# Tuning an antibody against an S1 domain

The target was the S1 motif domain of polyribonucleotide nucleotidyltransferase from Elusimicrobium minutum.

Target sequence: NKIYKGKVVSIQPFGAFVELIPGKDGLLHISEIDKKRINKVEDVLKMGDIVEVKVVEIDNNGKVRLSRK

Starting antibody Fv, numbered sequentially along each chain: VH: QVQLVQSGAEVKKPGSSVKVSCKASGYTFIKYGIEWVRQAPGQGLEWMGIIYPANGYTDYNQRFKGRVTITADESTSTAYMELSSLRSEDTAVYYCARGDHWLEMGLDLWGQGTLVTVSS VL: DIVMTQTPLSLSVTPGQPASISCRSSQSVVNPRGNNLLHWYLQKPGQSPQLLIYEASLRFSGVPDRFSGSGSGTDFTLKISRVEAEDVGVYYCMQSVQPPHTFGQGTKLEIK

Predicted starting complex, target first:
Amino acid sequence: NKIYKGKVVSIQPFGAFVELIPGKDGLLHISEIDKKRINKVEDVLKMGDIVEVKVVEIDNNGKVRLSRK
Amino acid sequence: QVQLVQSGAEVKKPGSSVKVSCKASGYTFIKYGIEWVRQAPGQGLEWMGIIYPANGYTDYNQRFKGRVTITADESTSTAYMELSSLRSEDTAVYYCARGDHWLEMGLDLWGQGTLVTVSS
Amino acid sequence: DIVMTQTPLSLSVTPGQPASISCRSSQSVVNPRGNNLLHWYLQKPGQSPQLLIYEASLRFSGVPDRFSGSGSGTDFTLKISRVEAEDVGVYYCMQSVQPPHTFGQGTKLEIK
Repeated sequence: NKIYKGKVVSIQPFGAFVELIPGKDGLLHISEIDKKRINKVEDVLKMGDIVEVKVVEIDNNGKVRLSRK
Repeated sequence: QVQLVQSGAEVKKPGSSVKVSCKASGYTFIKYGIEWVRQAPGQGLEWMGIIYPANGYTDYNQRFKGRVTITADESTSTAYMELSSLRSEDTAVYYCARGDHWLEMGLDLWGQGTLVTVSS
Repeated sequence: DIVMTQTPLSLSVTPGQPASISCRSSQSVVNPRGNNLLHWYLQKPGQSPQLLIYEASLRFSGVPDRFSGSGSGTDFTLKISRVEAEDVGVYYCMQSVQPPHTFGQGTKLEIK
């Protein structure tokens, strides 16, 4: 569970996509942003933010799931 | 087993309302969206709306003009769709389906469908 | 609303022969991340729809490799290299790039 610095490149109702390296992003799901319940992603994250995240899963299609908890 | 199980068929009169349940099991309910799609007899698929159970965010197809309300109960892993002011053209099979956020709303799991018949 | 247009609306195919279904959107279905948010479903007789292809070209788990998707932007194709009896049903494309999510009219595939 290595910690990465990534850039928020998309904000959606269900979470944020965070670019870890150019051309590679992962999903930071709203339930994984904070131990506390989050009502809206945009209340705690903005486009372009640099965030520290862990990779918690890479699925069979190479989709990367992230966490900040 | 990963599944969505819907409530049983209903027969309703015009002007009334129907509430269809969609119980999720075998996966983490708040990690996915739940979408509702209906299909009138012999017809294609029509998107009704979506809920993200993690925060309660909803979005609706405006052609229903506020007649649809989608809710979710995290404690029971159940989503609901309520359609009000029913008309005969609302006769359809109503499906719930799970959207994988990574697929950006590909519907990878579908309920069995609930037939709602509206007749006088 | 993004209009999804499928052609043909009906196909009758001899078993073992290929089939091809086109889906055209009235607007681009490419999201800001560059992905085509175009998905294909099969509804077999008497069943719920099931996902075949997501993001235009990615085969969903358990879907046979005779199914393939291609295309980008506004023009997409689903191909079946060799049609089998179990492939009978109605095929739908769907865009999820913006609400309301919209489906094509469906393409009914039958065996002749």

Every structure here was predicted, and every effect reflects a computed assessment of the interface rather than a measurement.

## The CDR-H3 contact and its flanks

The first mutant combined heavy-chain Y57I+D100N with light-chain R33F. Y57 had rested on target P13, D100 had paired with target R65, and R33 had met target F17 and D25. Predicted affinity decreased sharply, and no reliable binding mode emerged. Removing the salt bridges to R65 and D25 may have contributed.

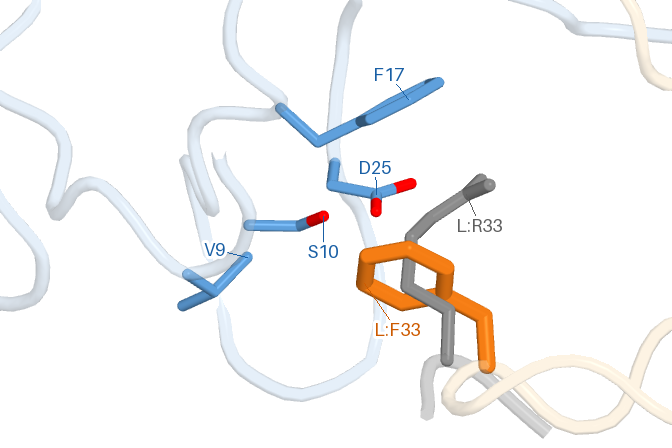
Light-chain R33F near target F17 and D25, with the old side chain gray, the new one orange and target residues blue. The close-ups each come from a single predicted structure, whose polar contacts are dashed; only those that persist from model to model count as bonds in the text.

Heavy-chain W102F shrank a ring lying against target F17, G26, L27 and K63 through R65. It was predicted to be harmless but was not kept. Phenylalanine still reached L27 and R65, suggesting that a smaller aromatic sufficed.

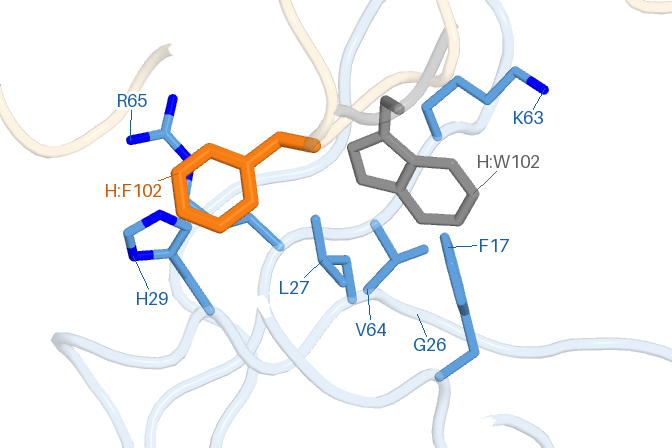
Heavy-chain W102F among target F17, L27 and R65.

Next came heavy-chain K31D+E104G with light-chain S96D+Q98E. K31 had bonded to target H29 and E32, E104 had grazed target F17, and the light-chain pair had no steady partners. This mutant came out far behind in the prediction, without a dependable pose. Aspartate beside E32 may have turned attraction into repulsion.

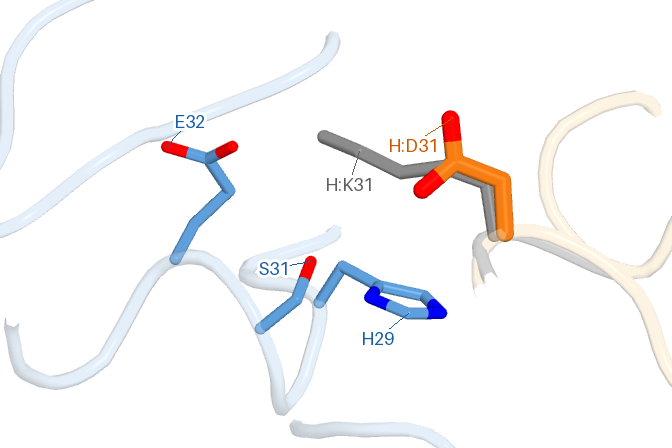
Heavy-chain K31D beside target H29 and E32.

Heavy-chain K31Y alone replaced the same lysine, the salt-bridge partner of target E32. It was expected to reduce affinity. Tyrosine hydrogen-bonded to E32 and leaned on target H29 and R65, while heavy-chain D100 lost its bridge to R65. The new contacts apparently did not repay the lost charge pairs.

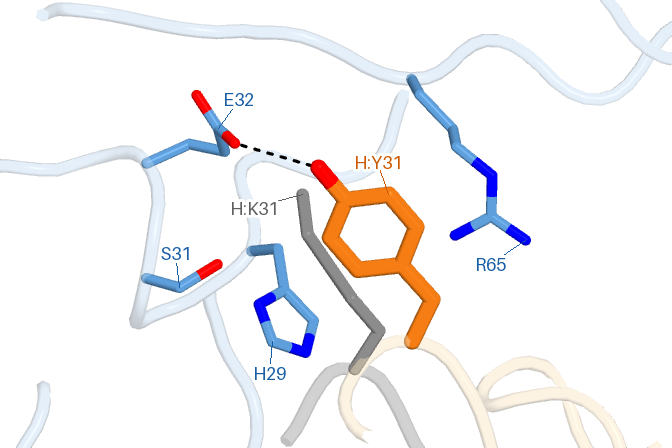
Heavy-chain K31Y near target H29, E32 and R65.

Heavy-chain Y52P removed a CDR-H2 aromatic covering target P13 and F14. Predicted affinity fell steeply, and the antibody could not be placed with confidence. Proline probably sacrificed that packing and may have distorted the loop.

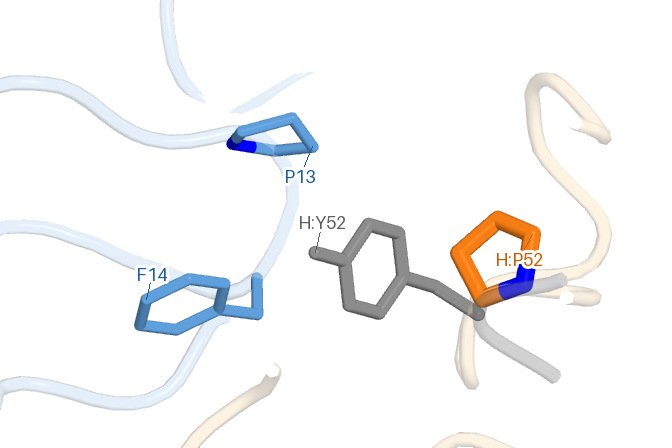
Heavy-chain Y52P against target P13 and F14.

Heavy-chain I30S+W102S accompanied light-chain Y54H. I30 had brushed target H29 and S31, W102 had covered the patch around target L27, and Y54 had hydrogen-bonded to target N61. The set was predicted to be very harmful and gave no trustworthy pose. Serine was plausibly too small and polar for that patch.

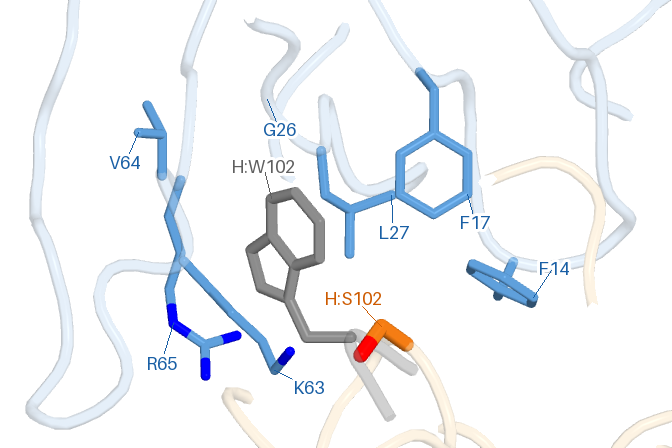
Heavy-chain W102S facing target F17, L27 and V64.

Heavy-chain L103R changed a residue with no steady target contact. Predicted affinity increased, making this the current lead. Arginine reached target D59 and K63, and heavy-chain W102 traded target F17 for E57 and D59. Positive charge near those acids may have outweighed losing the bridge from heavy-chain D100 to target R65.

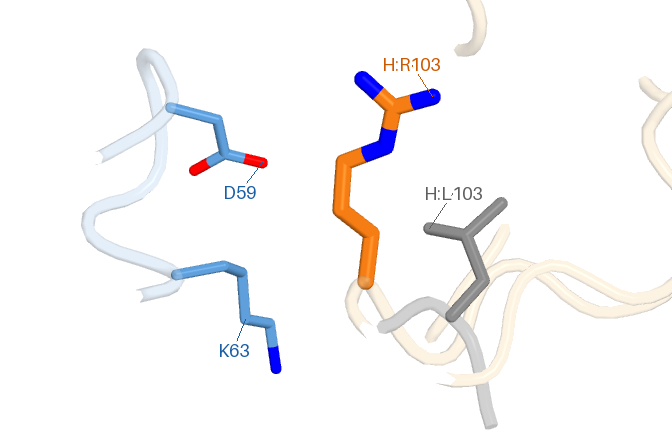
Heavy-chain L103R near target D59 and K63, with the old binder laid onto the new pose.

Heavy-chain G56D+H101E+W102F followed. G56 had skimmed target R37, H101 had touched target F14, and W102 had covered the L27 patch while hydrogen-bonding to the backbone of target V64. The mutant came out far ahead in the prediction and became the current lead. D56 formed a salt bridge with R37, which lost its link to heavy-chain E74, while E101 paired with target R65 and F102 held the patch. Matching acids to arginines likely helped, though neither acid was tested alone.

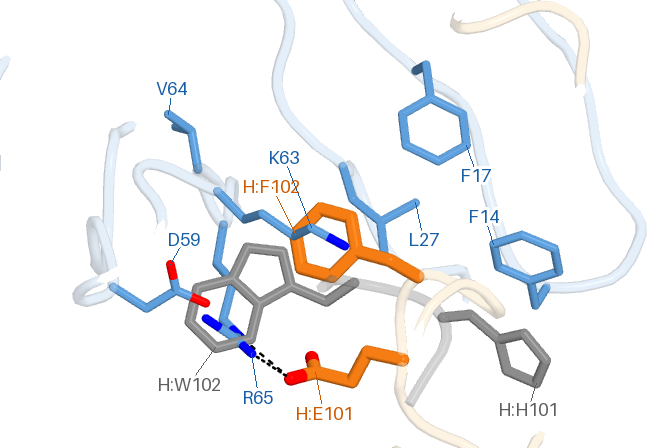
Heavy-chain H101E+W102F near target F14, L27 and R65.

## CDR-H1, CDR-H2 and the light-chain edge

Heavy-chain K31Y+A54G was paired with light-chain R33K. K31 had engaged target H29 and E32, A54 had made a backbone hydrogen bond with target R37, and R33 had met target F17 and D25. Together the replacements were expected to reduce affinity greatly. Y31 hydrogen-bonded to E32, but G54 and K33 made only glancing contacts, and light-chain Y54 let go of target N61. The scattered losses probably added up.

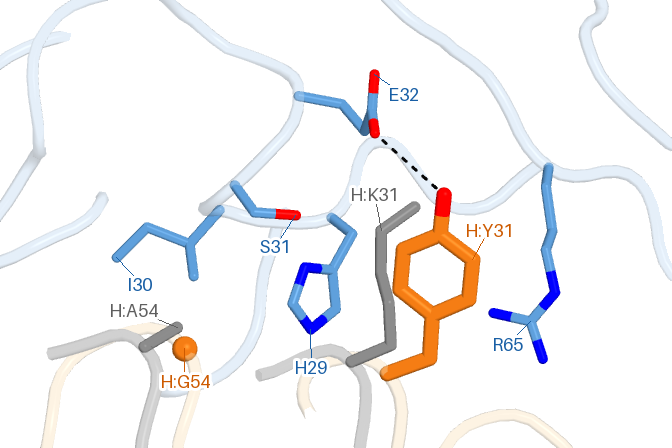
Heavy-chain K31Y+A54G beside target H29, I30 and E32.

Heavy-chain K31Y+D56G+Y57V altered the partners of target E32, R37 and P13, respectively. Predicted affinity decreased. Y31 hydrogen-bonded to E32, but glycine lost the salt bridge and valine scarcely reached P13, suggesting a looser grip by CDR-H2.

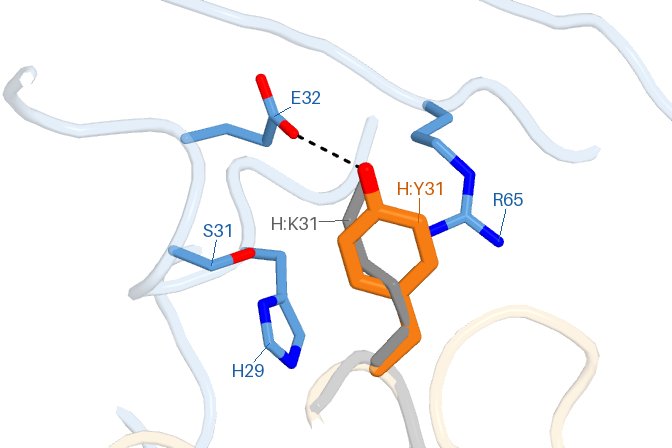
Heavy-chain K31Y with target H29, E32 and R65.

Heavy-chain I30V+N55R+Y57L came with light-chain R33Q. N55 had hydrogen-bonded to the target backbone at P13 and N39. I30 had touched target S31, Y57 target P13, and R33 target F17 and D25. The prediction put this mutant far behind the current lead, with its pose uncertain. A long arginine probably could not reproduce asparagine's close backbone bonds.

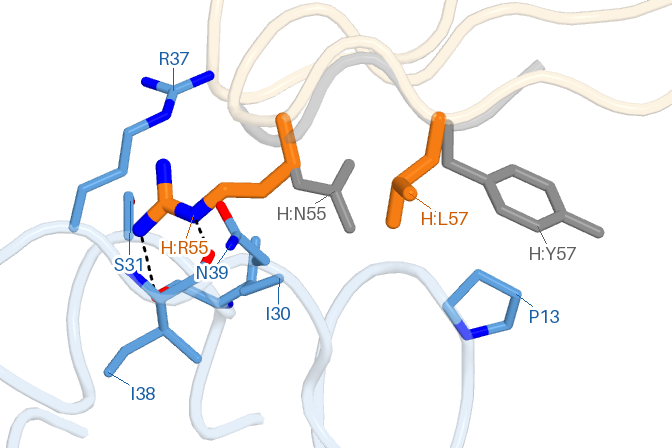
Heavy-chain N55R+Y57L near target P13, R37 and N39.

Heavy-chain D56E and light-chain R33F+Y54S changed the residues bonded to target R37, D25 and N61, respectively. Predicted affinity dropped markedly. E56 only grazed R37, F33 lay against target F17 and D25 without a charge, and S54 had no steady partner. Glutamate's lost bridge hinted that length mattered as well as charge.

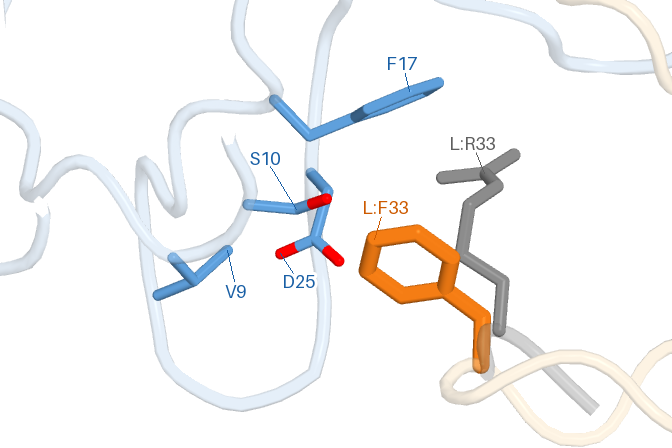
Light-chain R33F beside target F17 and D25.

Heavy-chain Y57K exchanged the ring resting on target P13 for a flexible cation. It was predicted to be harmful. Lysine found a salt bridge with target E42, while heavy-chain K31 ended up near the like-charged target R65. Covering the proline seemed more valuable than the new charge pair.

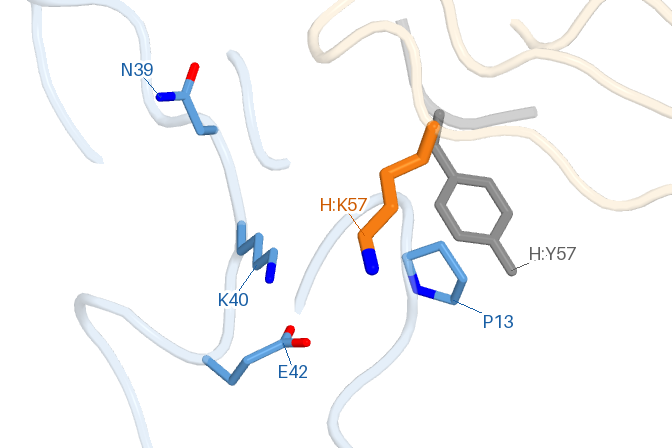
Heavy-chain Y57K near target P13 and E42.

## Around target K63 and R65

Heavy-chain D56W+E101W+F102M was combined with light-chain Y54G. The acids had paired with target R37 and R65, F102 had covered the target's L27 patch, and Y54 had bonded to target N61. A large decrease in predicted affinity followed. The tryptophans lay against the arginines, M102 kept part of the patch, and G54 lost contact. Bulk appeared a poor substitute for the polar bonds.

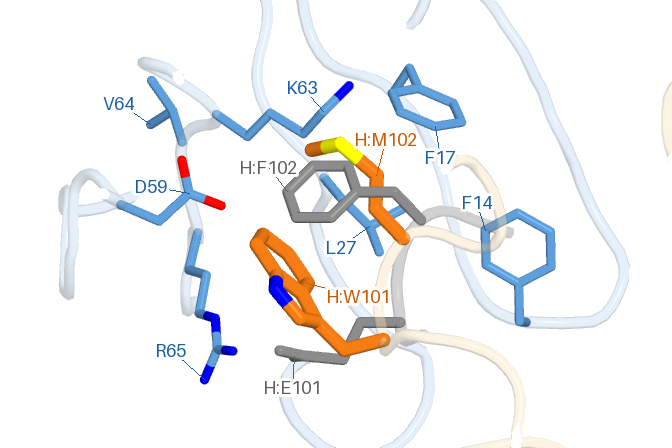
Heavy-chain E101W+F102M among target L27, K63 and R65.

Another mutant joined heavy-chain R103F+E104Y to light-chain R33K+Y54L. In the current lead, R103 touched target F14, while E104, R33 and Y54 bonded to target K63, D25 and N61, respectively. It finished far behind in the prediction. F103 met K63, Y104 met target Q12, F14 and F17, and K33 still paired with D25. Losing the K63 salt bridge and N61 hydrogen bond may explain the result.

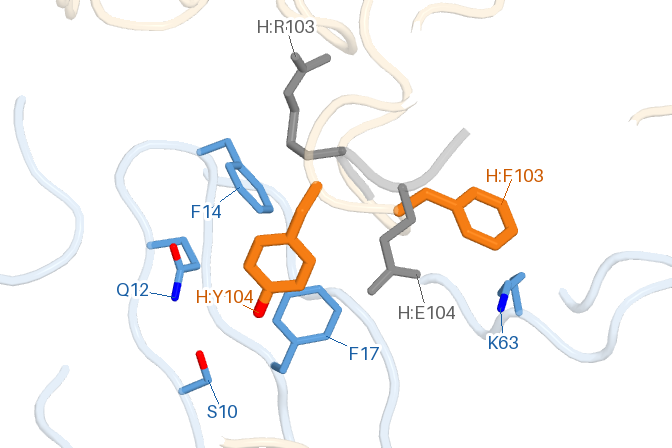
Heavy-chain R103F+E104Y near target F14, F17 and K63.

Heavy-chain K31Y was then tried alone on the current lead, where lysine still engaged target H29 and E32. Predicted affinity was essentially unchanged, and the lysine stayed. Tyrosine hydrogen-bonded to E32, and heavy-chain I30 took over the backbone bond to H29, perhaps offsetting the lost salt bridges, including that of light-chain R33 with target D25.

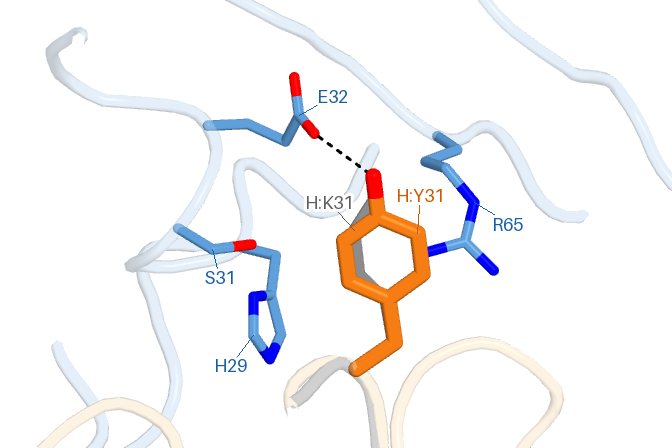
Heavy-chain K31Y facing target H29 and E32.

Heavy-chain Y57F+F102N+E104M changed the contacts with target P13, the L27 patch and K63, respectively. It was predicted to be strongly harmful. F57 stayed on P13, N102 kept only L27 and a bond to the backbone of target V64, and M104 moved to target F17. New salt bridges elsewhere apparently could not make up for the missing ring and acid.

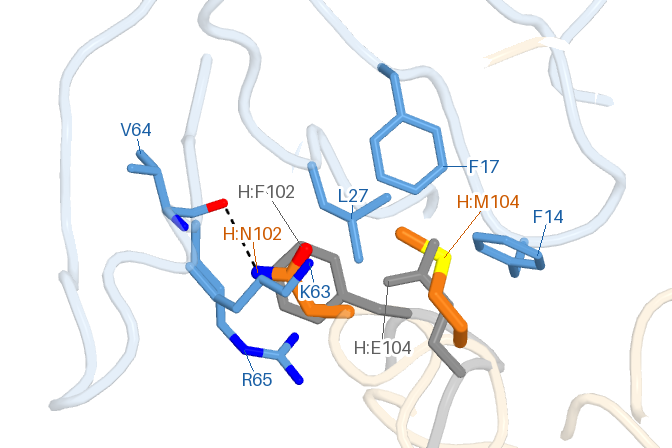
Heavy-chain F102N+E104M near target F17, L27 and K63.

Heavy-chain K31Y+L107I was made with light-chain P32S+N36Q. Of these, only K31 had steady target contacts, with H29 and E32. The combination was expected to enhance affinity and became the current lead. Y31 hydrogen-bonded to E32 and lay against target R65, heavy-chain I30 bonded to H29, and S32 brushed target S10. I107 and Q36 made no steady contact. Since K31Y alone had been neutral on this background, the contacts did not clearly explain the gain.

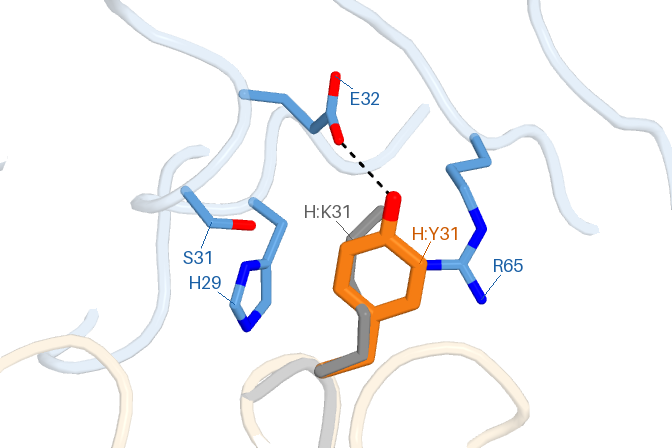
Heavy-chain K31Y alongside target E32 and R65.

## The whole interface

That mutant was the best overall, far ahead of the start in the prediction. It carried heavy-chain K31Y+G56D+H101E+W102F+L103R+L107I and light-chain P32S+N36Q.

Final sequence: VH: QVQLVQSGAEVKKPGSSVKVSCKASGYTFIYYGIEWVRQAPGQGLEWMGIIYPANDYTDYNQRFKGRVTITADESTSTAYMELSSLRSEDTAVYYCARGDEFREMGIDLWGQGTLVTVSS VL: DIVMTQTPLSLSVTPGQPASISCRSSQSVVNSRGNQLLHWYLQKPGQSPQLLIYEASLRFSGVPDRFSGSGSGTDFTLKISRVEAEDVGVYYCMQSVQPPHTFGQGTKLEIK

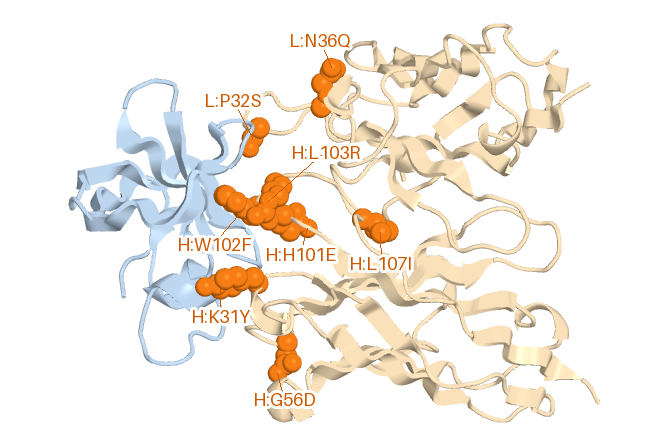
The final complex, with the target pale blue, the binder pale orange and side chains that differ from the start as orange spheres.

The predictions favored aromatic contacts surrounded by matched charges. In the heavy chain, that meant phenylalanine or tryptophan at 102 over target L27 and V64, tyrosines at 52 and 57 around target P13, and asparagine at 55 against the target backbone. Aspartate at 56 suited target R37, glutamate at 104 suited target K63, and arginine at 103 ended up paired with target E57. Glutamate at 101 was less clear, since its bridge to target R65 was absent from the final model. Position 31 could meet target E32 with lysine or tyrosine, depending on the background.

In the light chain, the favored designs kept R33 against target F17 and D25, Y54 at target N61 and E55 at target K63, although none was tested alone.

The predictions argued against giving up the rings at heavy-chain 52 and 57. On the less direct evidence of combined replacements, they also disfavored a small polar residue at heavy-chain 102, an acid facing target E32, and hydrophobic bulk in place of the acids that met the target's basic residues.